# Nanobody design against ribosomal protein bS6

The target is small ribosomal subunit protein bS6 from Bacillota.

Target sequence: MTYESVIIFSPQLDEEALENAINRVQEVIKNGEGEIIKADRWGKRRLAYEIKDFTEGYYLLVEMNAPSSAVQELDRVLRISDDVIRHMIIRLNT

Starting nanobody, numbered sequentially along the chain: DVQLQESGGGLVQAGGSLRLSCAASGSFSGFLLIGWWRQAPGKEREFVARILDGVYRKLADSVKGRFTISIDSAENTLALQMNRLKPEDTAVYYCFAYTGDQYWGQGTQVTVSS

Co-folded model of the target and the binder:
Amino acid sequence: MTYESVIIFSPQLDEEALENAINRVQEVIKNGEGEIIKADRWGKRRLAYEIKDFTEGYYLLVEMNAPSSAVQELDRVLRISDDVIRHMIIRLNT
Amino acid sequence: DVQLQESGGGLVQAGGSLRLSCAASGSFSGFLLIGWWRQAPGKEREFVARILDGVYRKLADSVKGRFTISIDSAENTLALQMNRLKPEDTAVYYCFAYTGDQYWGQGTQVTVSS
């Protein structure tokens, strides 16, 4: 199954913390036997909708081939991460 | 609380075109992601197209080159232009929006006859 994950990291992360957070995402996917097709770092961008505490964030878009169990684990990790202010995972293939 | 309402579905011959619209009770400029998903009889709901941040478009491989997704800011609507329709495009088409919560429309039926 092919998935797209949109991950928005806190704008308060410094360069090292951001790199570590991105690496952690990639490790979670690989540990779940997922294959990363593409990991696009879009940098800091203004958020599309109003959030009381943040108006911008660092965007990462990941396309992956992964079992559903890996996607569920990624979703769980992203939900509890202090570094992630928003995320969403959608399934792309049929 | 966002309410989504689709329109524009119907019956069309193969090779024809339809334009779907989705109206929202709130402004689309505030949505992280908005798009179209479809469900054919006996199948799971599948991705068709989405707009991220109001500008970044993605379409499923099966519709790329035939479908176009857009936001009409004047009417505050999401549109899906569907060209060169095939019988396998027959499905209920759902509008979807994400603001931090997920919202789905009721769906509009598209039937493509051979």
């Amino acid at each position: 199954m092919t998935y797209e994950s949109v991950i928005i990291f806190s704008p308060q992360l410094d360069e090292e913390a951001l790199e570590n957070a991105i690496n952690r995402v990639q490790e979670v996917i690989k540990n779940g036997e997922g294959e990363i097709i593409k990991a696009d770092r879009w940098g800091k961008r203004r958020l599309a909708y109003e959030i009381k505490d943040f108006t911008e964030g660092y965007y990462l878009l990941v396309e992956m081939n992964a079992p559903s169990s890996a996607v569920q684990e990624l979703d769980r990790v992203l939900r509890i991460s202090d570094d992630v202010i928003r995320h969403m995972i959608i399934r792309l293939n049929t | 609380d966002v309410q989504l309402q689709e329109s524009g579905g119907g019956l069309v011959q193969a090779g024809g075109s339809l334009r779907l619209s989705c109206a929202a009770s709130g402004s689309f400029s505030g949505f992280l992601l908005i798009g179209w998903w479809r469900q054919a009889p006996g199948k799971e709901r599948e991705f068709v197209a989405r707009i991220l941040d109001g500008v970044y478009r993605k379409l499923a491989d099966s519709v790329k080159g035939r479908f176009t997704i857009s936001i009409d800011s004047a009417e505050n609507t999401l549109a899906l232009q569907m060209n060169r329709l095939k019988p396998e495009d027959t499905a209920v088409y759902y509008c979807f929006a994400y603001t931090g919560d997920q919202y789905w429309g009721q769906g509009t039926q598209v039937t493509v006859s051979s």

All structures and effects on binding described here are computed rather than measured, and the predictions may be mistaken.

## CDR1 and CDR3 near target Y49 and M88

Round 1 tests G30->A in CDR1, and predicted affinity is essentially unchanged. Glycine and alanine both only graze target Y49, so the added methyl group seems to have little to act on. The starting design remains the baseline.

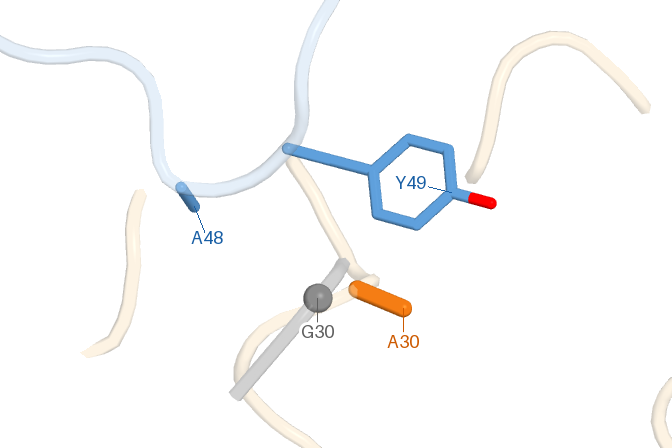
G30->A near target A48 and Y49, with the old side chain in gray, the new one in orange and target residues in blue. Each close-up shows one of several predicted models, with close polar atoms joined by dashes; the description keeps to bonds found in a majority of the models.

In round 2, L33->F ranks about level with the baseline and is not kept. The CDR1 leucine rests against target M88, whereas phenylalanine rests against target I90. Trading one hydrophobic partner for another apparently brings no net gain.

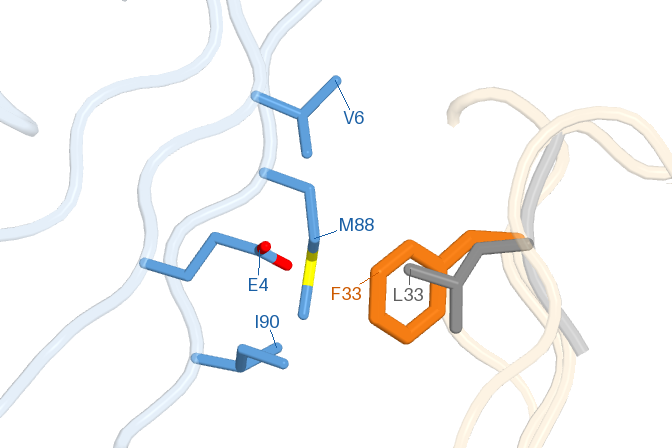
L33->F with target E4, V6, M88 and I90.

Round 3 makes T99->D in CDR3, and predicted affinity rises. Threonine brushes target Y49 and R86, and aspartate only R86, so the clearer changes lie elsewhere. Binder Y98 now packs against target R86 and H87, and binder D53 gains a hydrogen bond to the backbone of target A48, although binder L33 loosens from target M88. A negative charge near the arginine may help settle the loop, but no salt bridge appears. D99 joins the baseline.

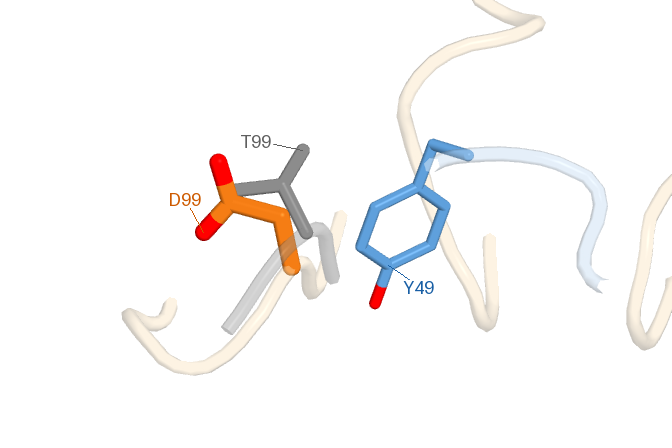
T99->D beside target Y49.

## CDR2 at target W42 and Y59, and the neighboring loops

With L52->T in round 4, predicted affinity falls sharply. The CDR2 leucine covers a hydrophobic patch made of target V6, W42 and L61. Threonine, shorter and more polar, keeps V6 and W42 but no longer reaches L61, and binder D53 loses its bond to the target A48 backbone. New contacts from binder L33 to target M88 and from binder D99 to target Y49 do not compensate. The patch probably needs a full-sized nonpolar side chain, and L52 stays.

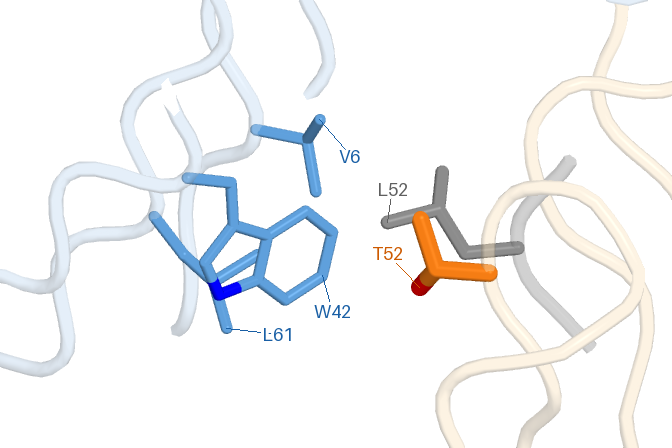
L52->T against target V6, W42 and L61.

Round 5 tries G100->T in CDR3, which ranks worse and is dropped. Glycine lies just within reach of target R86, while threonine makes no lasting contact. Binder Y98 also comes away from target H87, and binder F47 from target I90. Glycine may allow a loop shape that a larger residue disturbs.

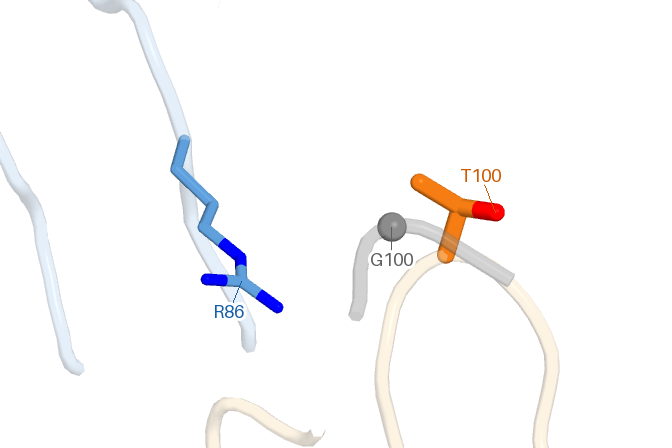
G100->T near target R86.

D53->W, in round 6, ranks far worse. The CDR2 aspartate hydrogen-bonds to target Y59 and the backbone of target A48. Tryptophan makes neither bond, lying instead against target W42 and R45, and the nanobody shifts. Binder L32 moves from target I8 to V6 and Y59, binder L52 leaves target V6, and binder Y56 loses its hydrogen bond to target R45. The large ring seems a poor substitute for a compact polar anchor, so D53 is retained.

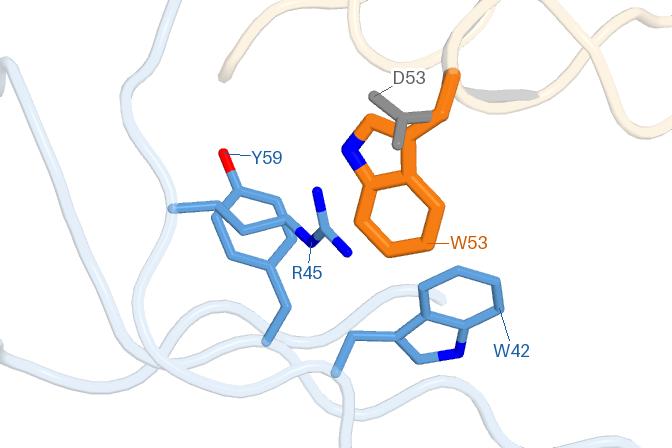
D53->W with target W42, R45 and Y59, the old binder laid onto the new pose.

Round 7 introduces L33->I, and predicted affinity rises. In the baseline, leucine only skims target M88, whereas isoleucine packs against it. The two are the same size, and the bulkier phenylalanine made no difference earlier, so the benefit probably comes from shape: isoleucine branches closer to the backbone. I33 is carried forward.

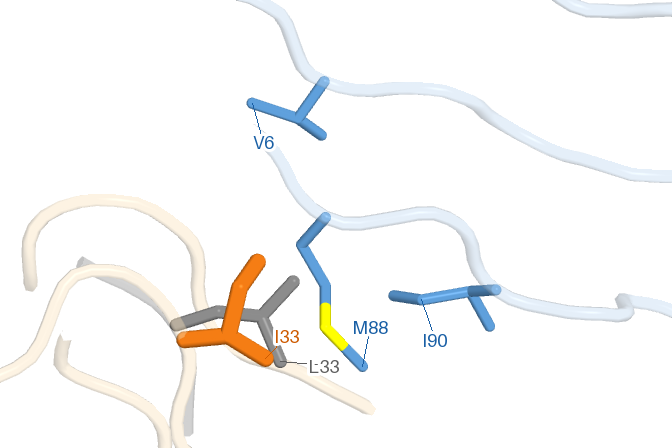
L33->I with target V6, M88 and I90.

## The acidic patch at target E4 and E63, and the R86 side

Round 8 combines R50->K, K58->W and Y98->Q, and the design ranks far worse. It has no reliable modelled pose, so only the baseline contacts can be described. Binder R50 forms a salt bridge with target E4 and leans on I90. Binder K58 pairs with target E63 and lies along E4 and L92. Binder Y98 covers target R86, H87 and M88 and hydrogen-bonds to the H87 backbone. Losing a positive charge, arginine's reach or the aromatic ring could each matter, and the mutations are discarded together.

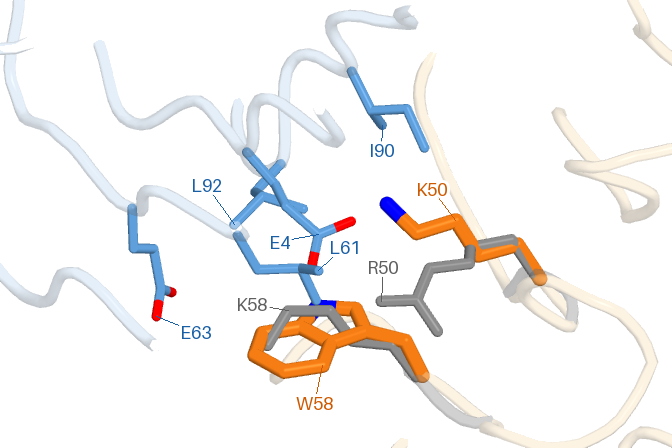
K58->W and R50->K with target E4, L61, E63, I90 and L92, the variant laid onto the earlier design's pose.

Round 9 repeats G100->T, now alongside I33, and predicted affinity falls again. This time both residues graze target R86, so the contacts do not explain the loss. The repeat is consistent with the loop preferring glycine, which stays.

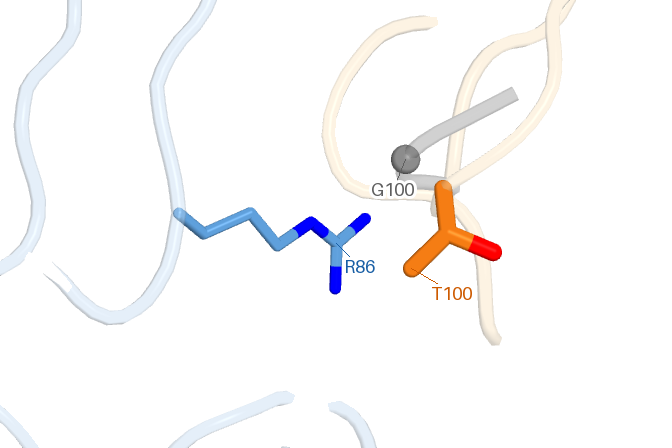
G100->T beside target R86, in the design carrying I33.

Round 10 brings together L32->A, I33->A and D53->N, and predicted affinity drops steeply. Binder L32 packs against target I8 and R86, with a backbone hydrogen bond to Y49. In a shifted pose, A32 sits on target M88 instead, while A33 hardly reaches M88 or I90. Binder N53 keeps the bond to target Y59 but swaps the A48 backbone for R86. Binder F47 and R50 both leave target I90, and binder E44 trades its salt bridge with target R91 for a hydrogen bond to T94. Reduced hydrophobic bulk in CDR1 is a plausible cause, though no mutation is isolated. None is kept.

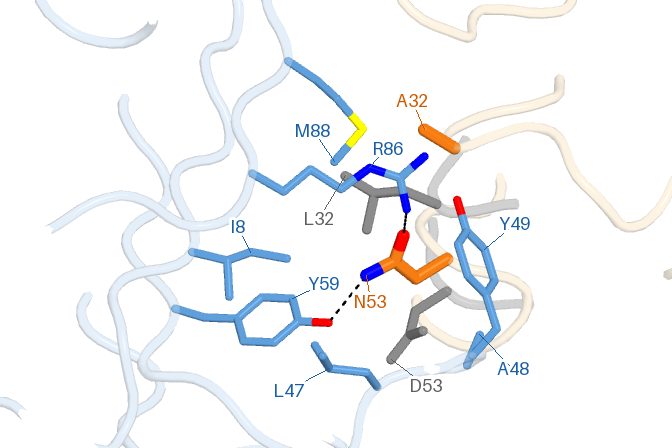
D53->N and L32->A with target I8, A48, Y49, Y59, R86 and M88.

## Around target R45 and Y49

In round 11, F31->Y, Y56->D and Q102->E together rank better. Binder positions 31 and 102 remain peripheral, brushing target Y49 and M88 respectively. Binder D56 still packs against target W42 but lacks the tyrosine's hydrogen bond to R45. That arginine now forms a salt bridge with binder D53, which gives up the target A48 backbone. Binder L32 gains packing on target Y59, and binder E46 a hydrogen bond to target T94. Removing the tyrosine may free R45 to pair with D53, but the credit cannot be assigned from this round. All three mutations enter the baseline.

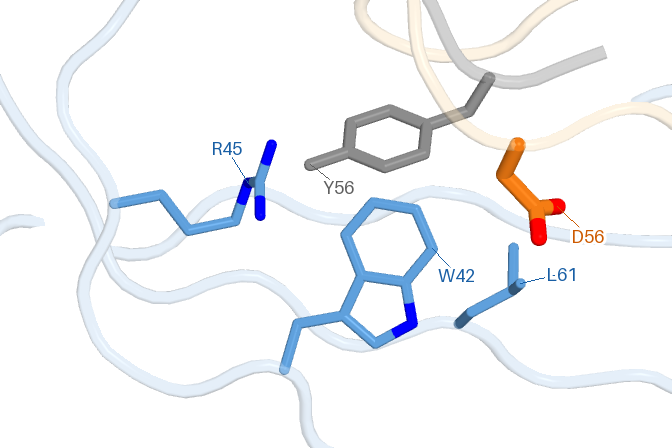
Y56->D with target W42, R45 and L61.

Round 12 reverts one of them with Y31->F, and predicted affinity holds about steady. Either ring barely meets target Y49, and the only loss is binder E46's packing against target T94. The previous gain therefore probably comes from D56, E102 or both. The baseline keeps Y31.

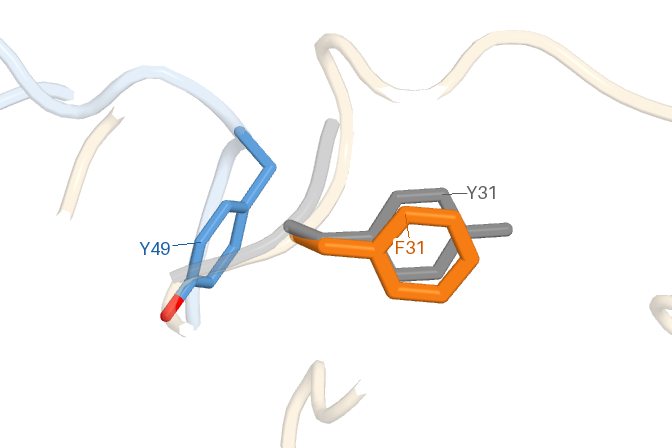
Y31->F beside target Y49.

G30->I, R50->P and D56->N make up round 13, which ranks far worse and is set aside. No dependable pose emerges. In the baseline, binder G30 skims target A48 and Y49, binder D56 rests on target W42, and binder R50 engages target E4 and I90. Proline cannot form the E4 salt bridge and may distort the nanobody's strand, making it a likely but unproven culprit.

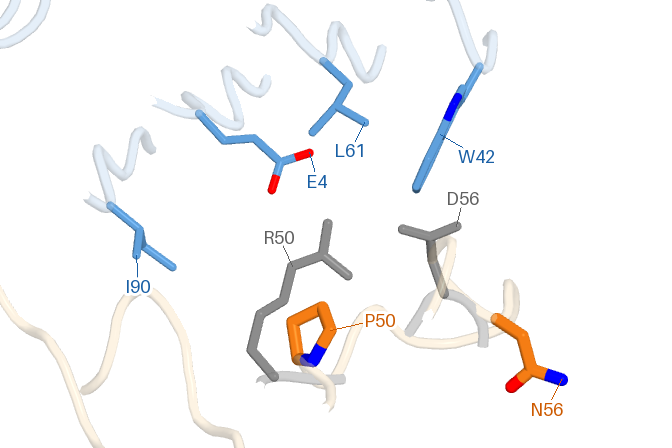
R50->P and D56->N with target E4, W42, L61 and I90.

## The strand face around target V6 and I8, and its charged edges

Round 14 applies L32->A, D53->S and F96->Y, and predicted affinity falls a long way. Binder L32 spans target V6, I8 and Y59, whereas alanine contacts M88 instead. Serine at binder position 53 preserves the hydrogen bond to target Y59 but has no charge to pair with R45. Binder F96 packs against target M88, while tyrosine finds no stable partner. Binder E46, R50 and K58 also lose their respective contacts with target T94, I90 and E4. The cost cannot be divided among the mutations, and the baseline stands.

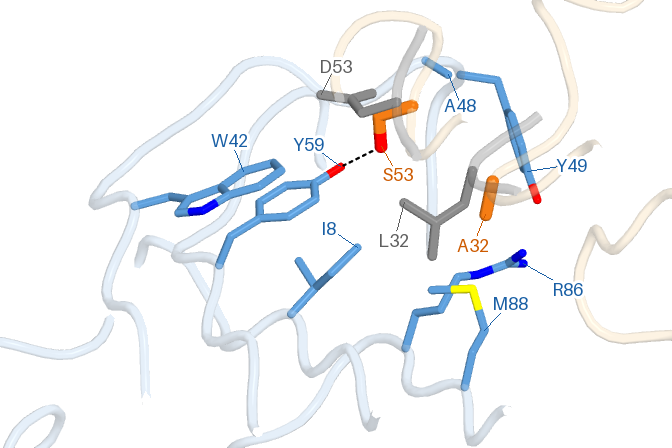
L32->A and D53->S with target I8, W42, A48, Y49, Y59, R86 and M88.

For L52->D, D56->E and K58->R in round 15, the ranking is far worse, and the modelled pose is too uncertain to read. The changes at binder positions 56 and 58, which face target W42 and E63, preserve charge. Aspartate at 52, however, would put a charge on the hydrophobic patch of target V6, W42 and L61. Given the result with threonine, it is the leading suspect. None of the three is adopted.

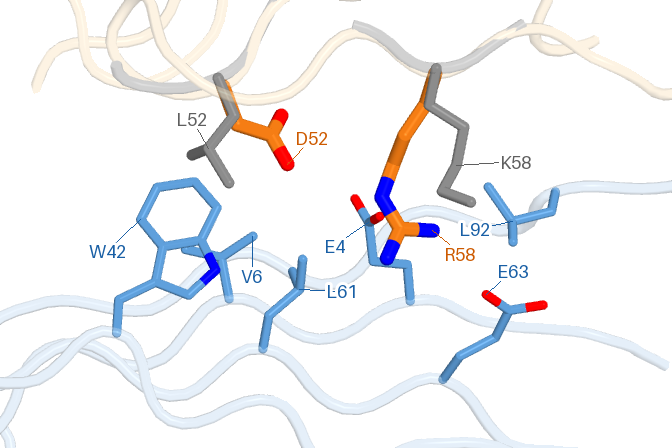
K58->R and L52->D with target E4, V6, W42, L61, E63 and L92, the variant laid onto the earlier design's pose.

Round 16 tests G100->R, and predicted affinity falls. Where glycine hardly touches target R86, arginine packs against it, bringing like charges together. Binder Y98 also loses its packing on target H87. Repulsion may contribute, but neutral threonine ranks worse too, so the loss of glycine itself is the simpler explanation. G100 remains.

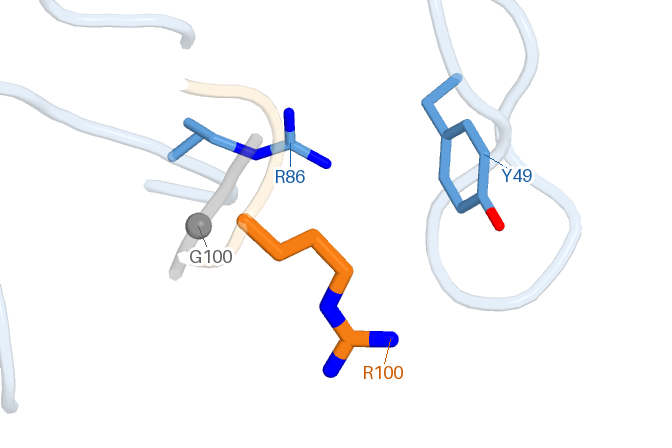
G100->R with target Y49 and R86.

L32->Y, in round 17, lowers predicted affinity greatly. Tyrosine leaves the leucine's site on target V6, I8 and Y59 and lies against Y49, R86 and M88. Binder Y98 loses its packing on target R86, and binder V55 and E46 lose contacts with target W42 and T94 respectively. Since the alanine variants also miss this site, it appears to suit a medium-sized aliphatic side chain. L32 is kept.

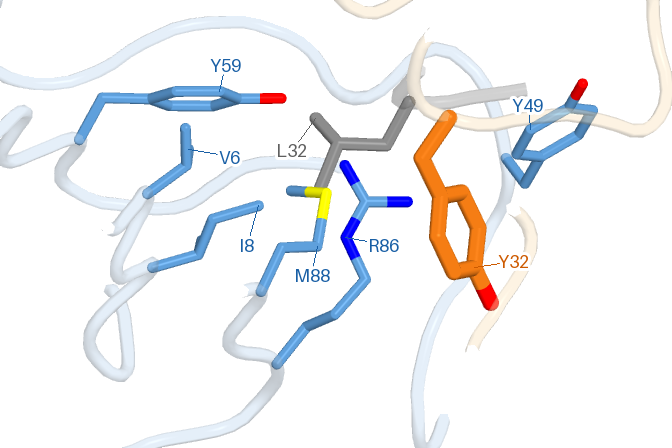
L32->Y with target V6, I8, Y49, Y59, R86 and M88.

Round 18 makes D53->G, which ranks worse and is not taken up. The salt bridge with target R45 disappears, along with the hydrogen bond and packing to Y59, and binder I33 slips off target I90. As a single mutation, this supports the idea that the aspartate side chain contributes directly.

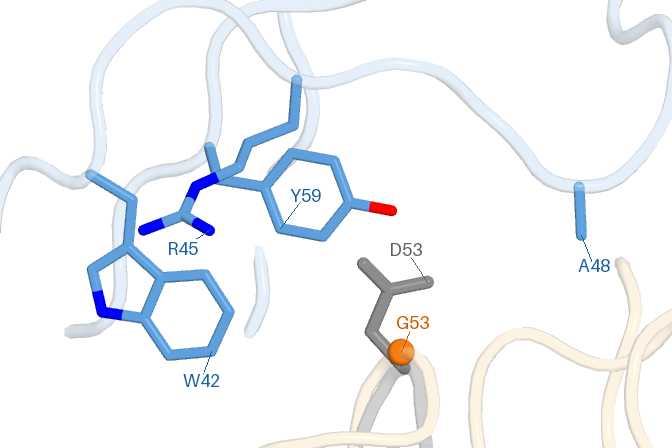
D53->G with target W42, R45, A48 and Y59.

With L32->A, I33->L and K58->R in round 19, predicted affinity falls heavily. Binder A32 abandons target V6, I8 and Y59 and only brushes A48, Y49 and R86. Binder position 33 moves from target I90 to M88. Binder R58 keeps the contacts with target E63 and L92 and adds a salt bridge to E4, while binder R50 leaves target I90 and binder E46 leaves T94. Because the arginine looks well accommodated, the CDR1 mutations are the likelier cause, although neither is isolated here. The baseline is unchanged.

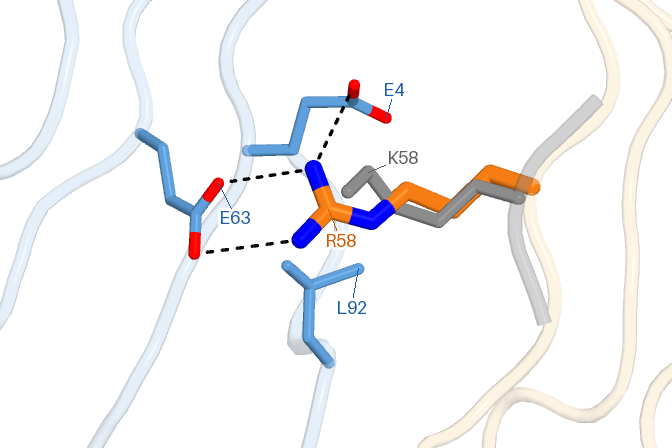
K58->R with target E4, E63 and L92.

## The interface as a whole

The best design is the baseline set in round 11, carrying F31->Y, L33->I, Y56->D, T99->D and Q102->E. It ranks far better than the starting nanobody, and its interface is predicted with confidence.

Final sequence: DVQLQESGGGLVQAGGSLRLSCAASGSFSGYLIIGWWRQAPGKEREFVARILDGVDRKLADSVKGRFTISIDSAENTLALQMNRLKPEDTAVYYCFAYDGDEYWGQGTQVTVSS

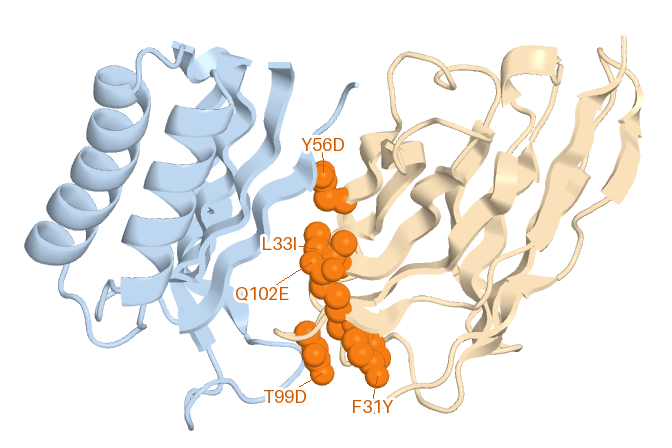
The final complex, with the target in pale blue, the binder in pale orange and side chains that differ from the start as orange spheres.

The predictions favor a binder that covers the target's hydrophobic strand face with well-fitted aliphatic side chains. That means leucine at binder position 32 for target V6, I8 and Y59, leucine at 52 for target V6, W42 and L61, and isoleucine at 33 near target M88 and I90. Binder W37, F47, F96 and Y98 extend the cover over target H87, M88, I90 and L92, though none is tested alone.

Around this core, the favored designs match the target's charges. Binder D53 pairs with target R45 and hydrogen-bonds to Y59, and binder D99 sits near target R86. Binder R50 and K58 meet target E4 and E63, and binder E44 meets target R91, although these pairs rest on less direct evidence. Binder D56 and E102 are supported only jointly, while positions 30 and 31 tolerate the small changes tried.

The predictions argue against a short polar residue at binder position 52, a bulky ring at 32 or 53, removing the side chain at 53, and replacing G100. Every combination that shrinks L32 to alanine or replaces R50 also ranks far worse, so both are best left in place.